Scientist: How does a small protein grip a helical surface where aromatic and aliphatic side chains lie among charged ones? The target is a Microbacteriaceae sulfurtransferase, possibly just one domain, paired with a 65-residue minibinder.

The target sequence is: MTGLTRGIELERASHRVVDGSVEGEMLAALGRTVGAELAPATIMVDGATRFEVEGADAAGTVFVQFVANQGEFKSAHRNRVSANLFKLAWLKGSLFPDARIMLCVSGTAAQAFTQTGWATIAARDLGIDVVVYGNAAITPLFAGE

The starting binder is: QILSLFGGNSWLALPFLRIGRRMYKAVKKSPDYERDLEDFKSGFIEQFAERFGAELAEEYLEMVL

Colleague: It has to cover the nonpolar groups while leaving the charges with water or a partner. The structures and binding changes here are all computed predictions, not measurements. Each candidate is compared with the parent sequence, meaning the best design so far.

Scientist: Binder I19, in helix 2, rests against target F86 and A89. Does I19->L impair binding?

Colleague: Yes, predicted binding is severely impaired, so isoleucine stays. No reliable bound arrangement emerges, leaving no new contacts to interpret. Leucine is the same size but branches farther from the backbone, so shape may matter here.

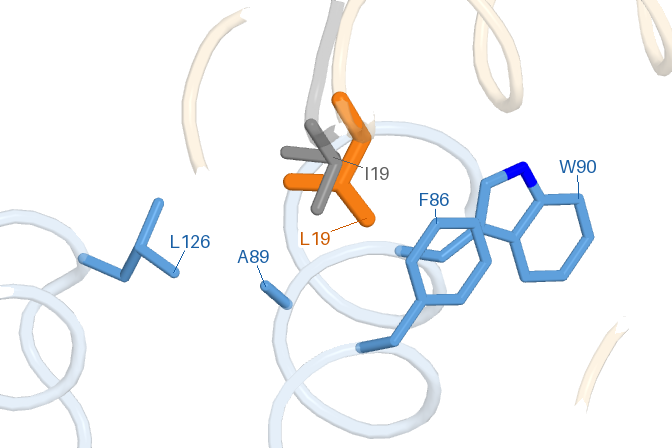
I19->L beside target F86, A89 and W90, with the old side chain gray, the new one orange and target residues blue. These views use one predicted model apiece and draw its polar contacts as dashes; the text goes by what most predictions agree on, which may be fewer bonds.

Scientist: Binder S30, in a loop, only grazes target T116 and I121. Does S30->I compromise recognition?

Colleague: Yes, modelled recognition suffers greatly, and the candidate is dropped. The binder cannot be placed with confidence. Perhaps a bulky, branched residue suits this turn poorly.

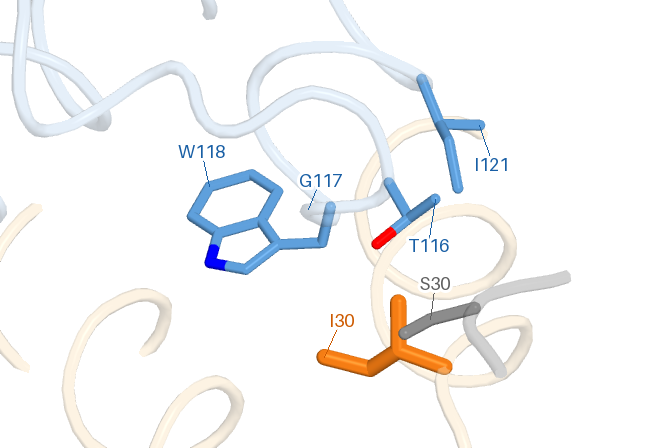
S30->I near target T116, W118 and I121.

Scientist: Binder Q47, in helix 3, contacts target N79 and A83. Is Q47->R expected to keep, gain or lose binding?

Colleague: It is expected to keep it. The arginine sits near target R80, a like charge, apparently at little cost. With no advantage, it is not adopted.

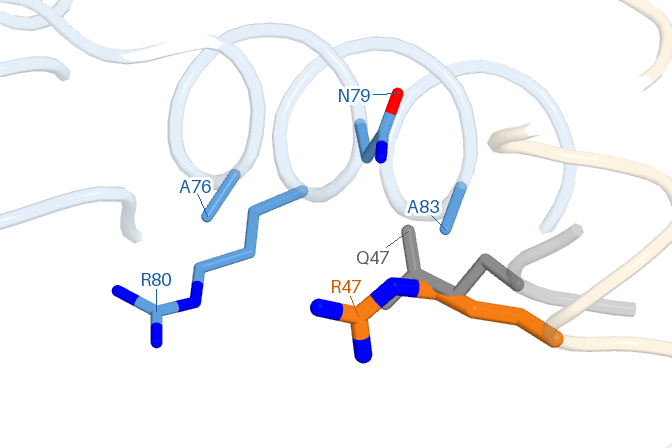
Q47->R near target N79, R80 and A83.

Scientist: Binder P15, in helix 2, leans on target S94. True or false: relative to the parent sequence, P15->S would favor binding.

Colleague: True, as predicted, and the substitution carries forward. Serine hydrogen-bonds to target S94. Binder M23 also reaches target L85, and the salt bridge to target D125 passes from binder R22 to K29. Both the new hydroxyl and release from proline's rigid ring may help.

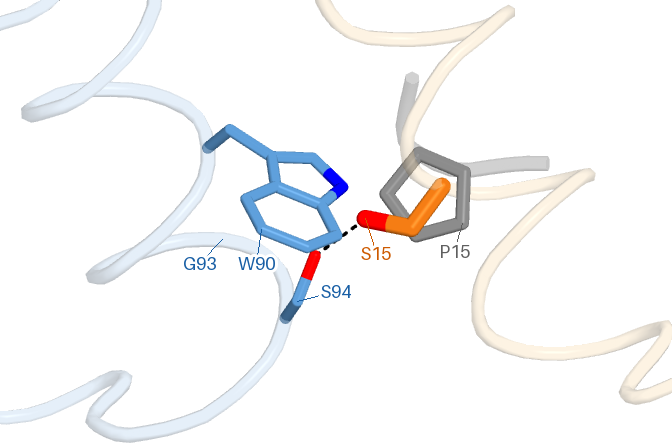
P15->S beside target W90, G93 and S94.

Scientist: Binder V27, in helix 2, touches target W118. What does V27->L do to affinity?

Colleague: It lowers predicted affinity, so valine stays. Leucine still meets W118, but binder D36 loses its hydrogen bond to that residue's backbone, and binder R35 approaches the similarly charged target R78. The longer side chain may nudge its neighbors out of position.

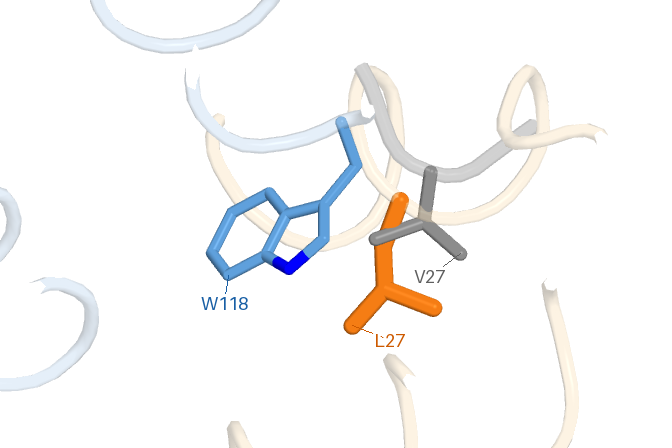
V27->L against target W118.

Scientist: Binder I19 now lies against target A89 and W90. Does I19->V make this a weaker binder?

Colleague: No, computed binding is about the same, and the parent sequence stands. Valine keeps both contacts and adds target F86, although binder S15 loses its hydrogen bond to target S94. Like isoleucine, valine branches at the beta carbon, which may explain why it is tolerated where leucine is not.

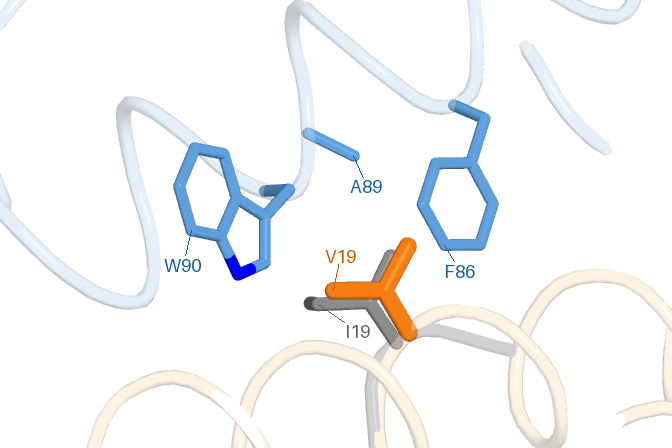
I19->V beside target F86, A89 and W90.

Scientist: Binder F44, in helix 3, has no consistent target contact in the parent sequence. Does F44->A impair binding?

Colleague: No, it improves predicted binding, and this candidate becomes the parent sequence. Alanine settles against target F86. Binder W11 and S15 gain hydrogen bonds to target D46 and W90, respectively, while binder F6 leaves target F51 and W90. Removing the ring plausibly lets the helices seat better.

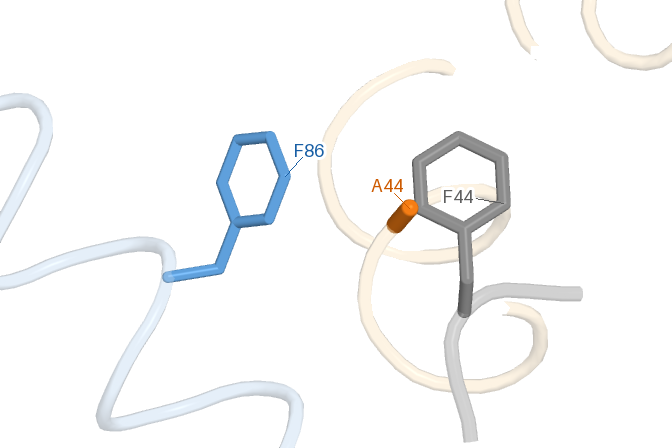
F44->A beside target F86.

Scientist: Next door, binder G43 just brushes target S82 and A83. Does G43->N compromise recognition?

Colleague: Yes, recognition is predicted to worsen, so glycine remains. Asparagine presses against target S82, but binder S15 loses hydrogen bonds to target W90 and S94, and binder R18 loses one to the backbone of target G93. Added bulk may shift the binder in a way that new contacts elsewhere cannot repay.

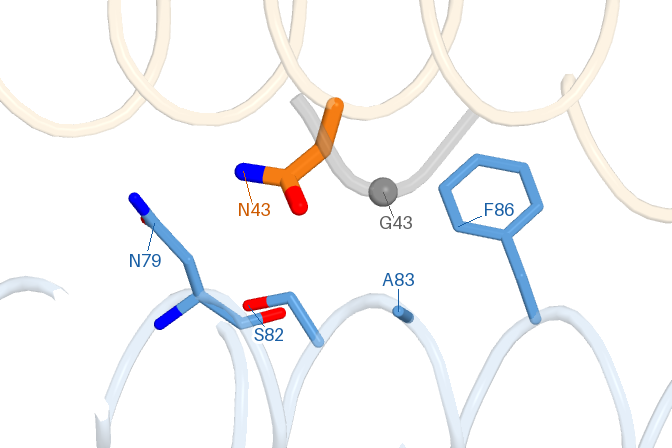
G43->N near target S82, A83 and F86.

Scientist: Binder D39, in helix 3, forms a salt bridge with target R78 and a hydrogen bond through its backbone to target S82. Should D39->A keep, gain or lose binding?

Colleague: It is predicted to keep it, and the parent sequence is unchanged. Alanine gives up the salt bridge but still touches R78 and retains the backbone bond. The charge seems dispensable, though rearranged contacts around target D125 could be compensating.

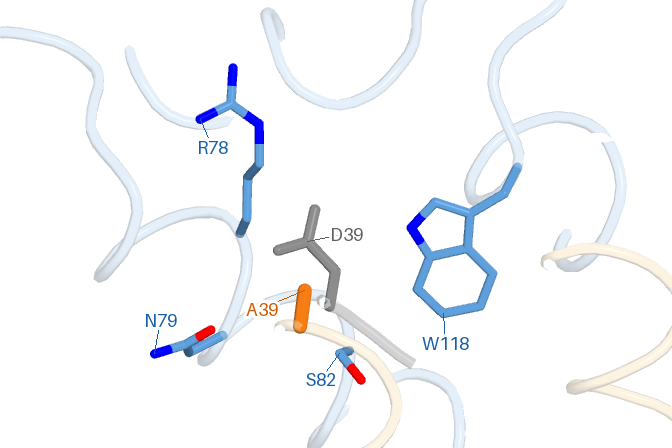
D39->A near target R78, S82 and W118.

Scientist: Binder F16, in helix 2, nestles against target F86 and W90. True or false: F16->A would favor binding.

Colleague: True, modelled binding improves, and the substitution is kept. Alanine retains only the W90 contact. Binder L12 now reaches target F51 and binder N9 hydrogen-bonds to target T49, while binder W11 and S15 give up hydrogen bonds. A smaller side chain may let this end of the binder fit better around the target's rings.

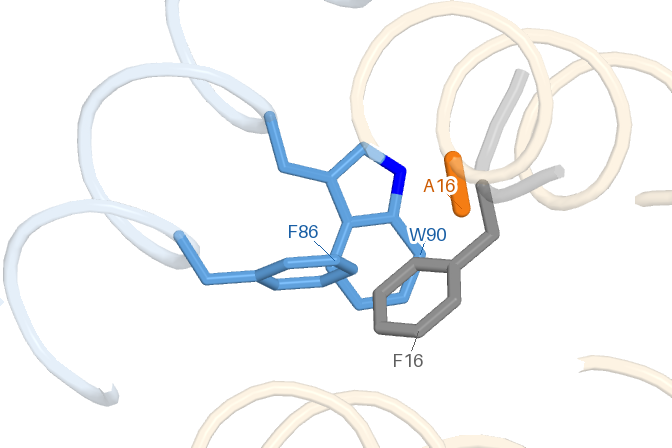
F16->A beside target F86 and W90.

Scientist: Binder F40, in helix 3, sits against target W118. What does F40->Y do to affinity?

Colleague: It sharply lowers computed affinity, so phenylalanine stays. Tyrosine still touches W118, but distant contacts shift, with binder N9 losing its bond to target T49 and binder W11 leaving target V45. The hydroxyl may be hard to accommodate in nonpolar surroundings, though the local contacts do not explain so large a drop.

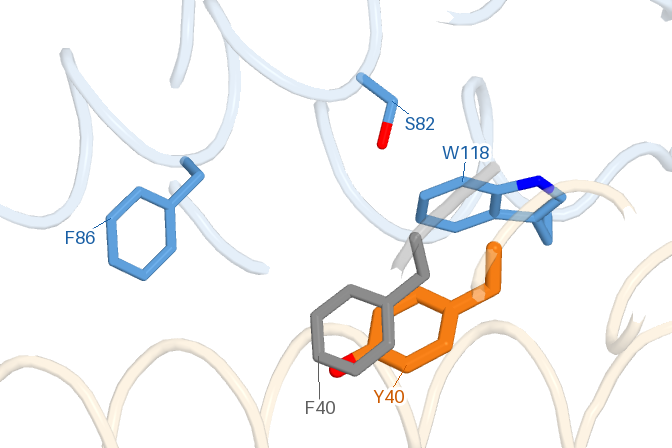
F40->Y near target S82, F86 and W118.

Scientist: Binder R51, in helix 3, lies across target T49, F51 and W90 and hydrogen-bonds to the backbone of target R50. It is also near a like charge, target K87. Does R51->E make the binder weaker?

Colleague: Yes, it is predicted to be much weaker, and arginine is retained. Glutamate forms a salt bridge with K87 but loses the other packing and the backbone bond. Arginine's reach and hydrogen-bond donors appear to be worth more than the charge pair.

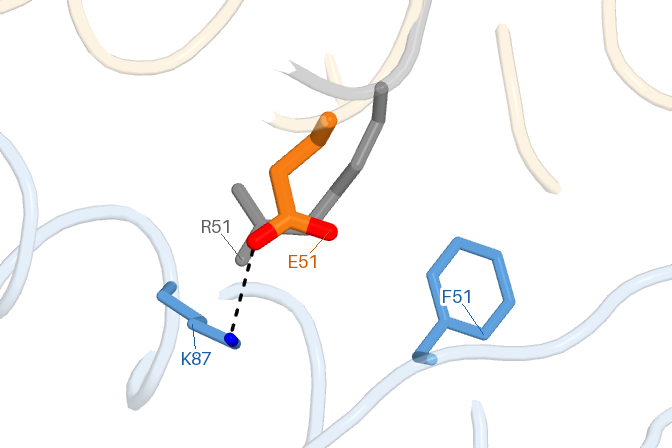
R51->E near target F51 and K87, with the old binder superimposed on the new pose.

Scientist: Binder D39 still pairs with target R78 and bonds through its backbone to target S82. Does D39->E impair binding?

Colleague: No, predicted binding is left intact, with no gain to carry forward. Glutamate touches R78 without the salt bridge, keeps the backbone bond, and adds packing and a hydrogen bond with target W118. Together with the alanine result, this suggests that the side chain matters little.

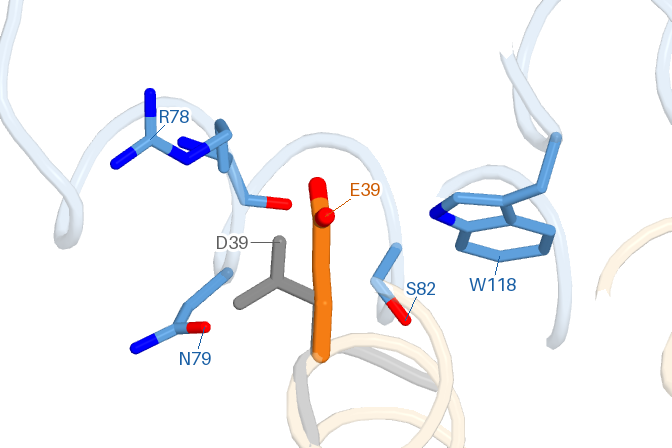
D39->E beside target R78, S82 and W118.

Scientist: Binder K29, in helix 2, rests on target I121. Does K29->A compromise recognition?

Colleague: No, modelled recognition is essentially unaffected, and the parent sequence stands. Alanine scarcely reaches I121, while binder R18 gains a hydrogen bond to the backbone of target G93. The lysine contact is probably minor or easily offset.

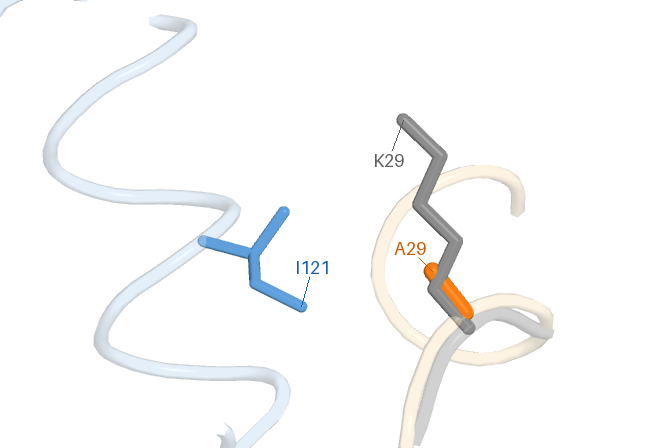
K29->A beside target I121.

Scientist: With alanines at binder positions 16 and 44, I19 contacts only target A89. Is I19->V expected to keep, gain or lose binding in this setting?

Colleague: It is expected to keep it, so isoleucine remains. Valine touches target F86 as well as A89, again consistent with a position that accepts beta-branched nonpolar residues.

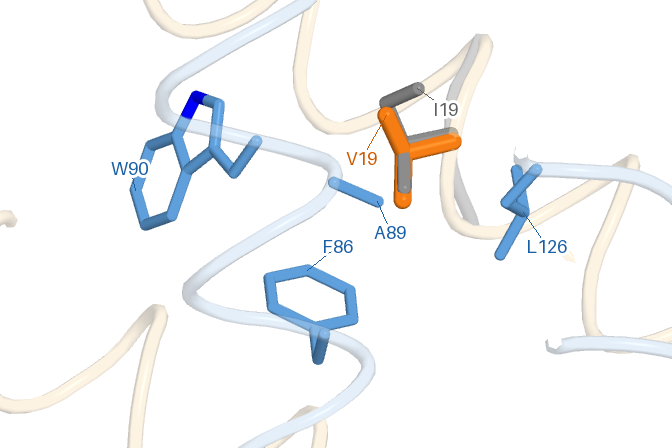
I19->V near target F86, A89, W90 and L126.

Scientist: Binder F40 still rests against target W118. True or false: F40->I would favor binding.

Colleague: False; it is predicted to disfavor binding strongly, and the candidate is set aside. Isoleucine keeps the W118 contact and bonds through its backbone to target S82, but binder M23 loses target L85 and W118. Given the tyrosine result, the site seems to need a ring that is both flat and wholly nonpolar.

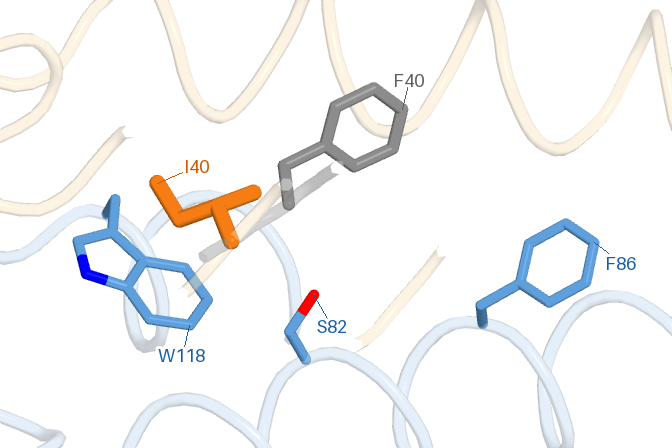
F40->I near target S82, F86 and W118.

Scientist: Which design comes out best overall?

Colleague: The one carrying P15->S, F44->A and F16->A. Its predicted binding is far better than that of the start, and its interface is modelled with confidence.

Its sequence is: QILSLFGGNSWLALSALRIGRRMYKAVKKSPDYERDLEDFKSGAIEQFAERFGAELAEEYLEMVL

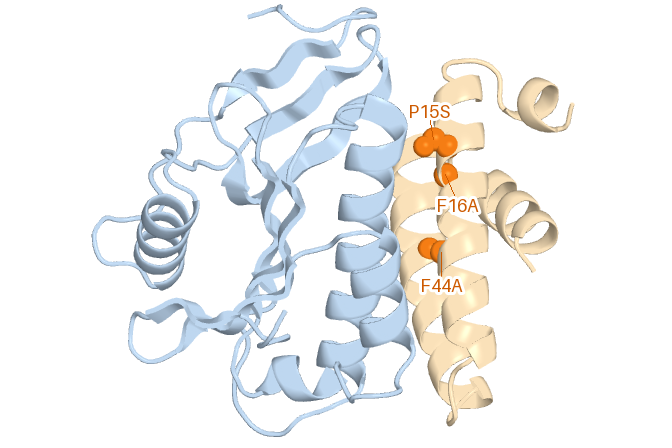
The whole final complex, with the target pale blue, the binder pale orange and the side chains that differ from the start as orange spheres.

Scientist: So what does this target want from a binder?

Colleague: The predictions favor nonpolar coverage of two patches. Around target W90, F51 and L95, that comes from binder W11, L12, F48, F52 and R51, whose arginine also bonds to the target backbone. Around target W118, it comes from binder M23, V27 and F40. Of these, only positions 27, 40 and 51 are probed by substitution, and they favor valine, phenylalanine and arginine.

They also favor alanine at binder positions 16 and 44, facing target W90 and F86, serine over proline at 15, and isoleucine or valine at 19. Binder positions 29, 39 and 47 tolerate the changes tried. The things to avoid are extra bulk at binder positions 27, 30 and 43, leucine at 19, tyrosine or isoleucine at 40, and trading the packing and backbone bond of R51 for a salt bridge.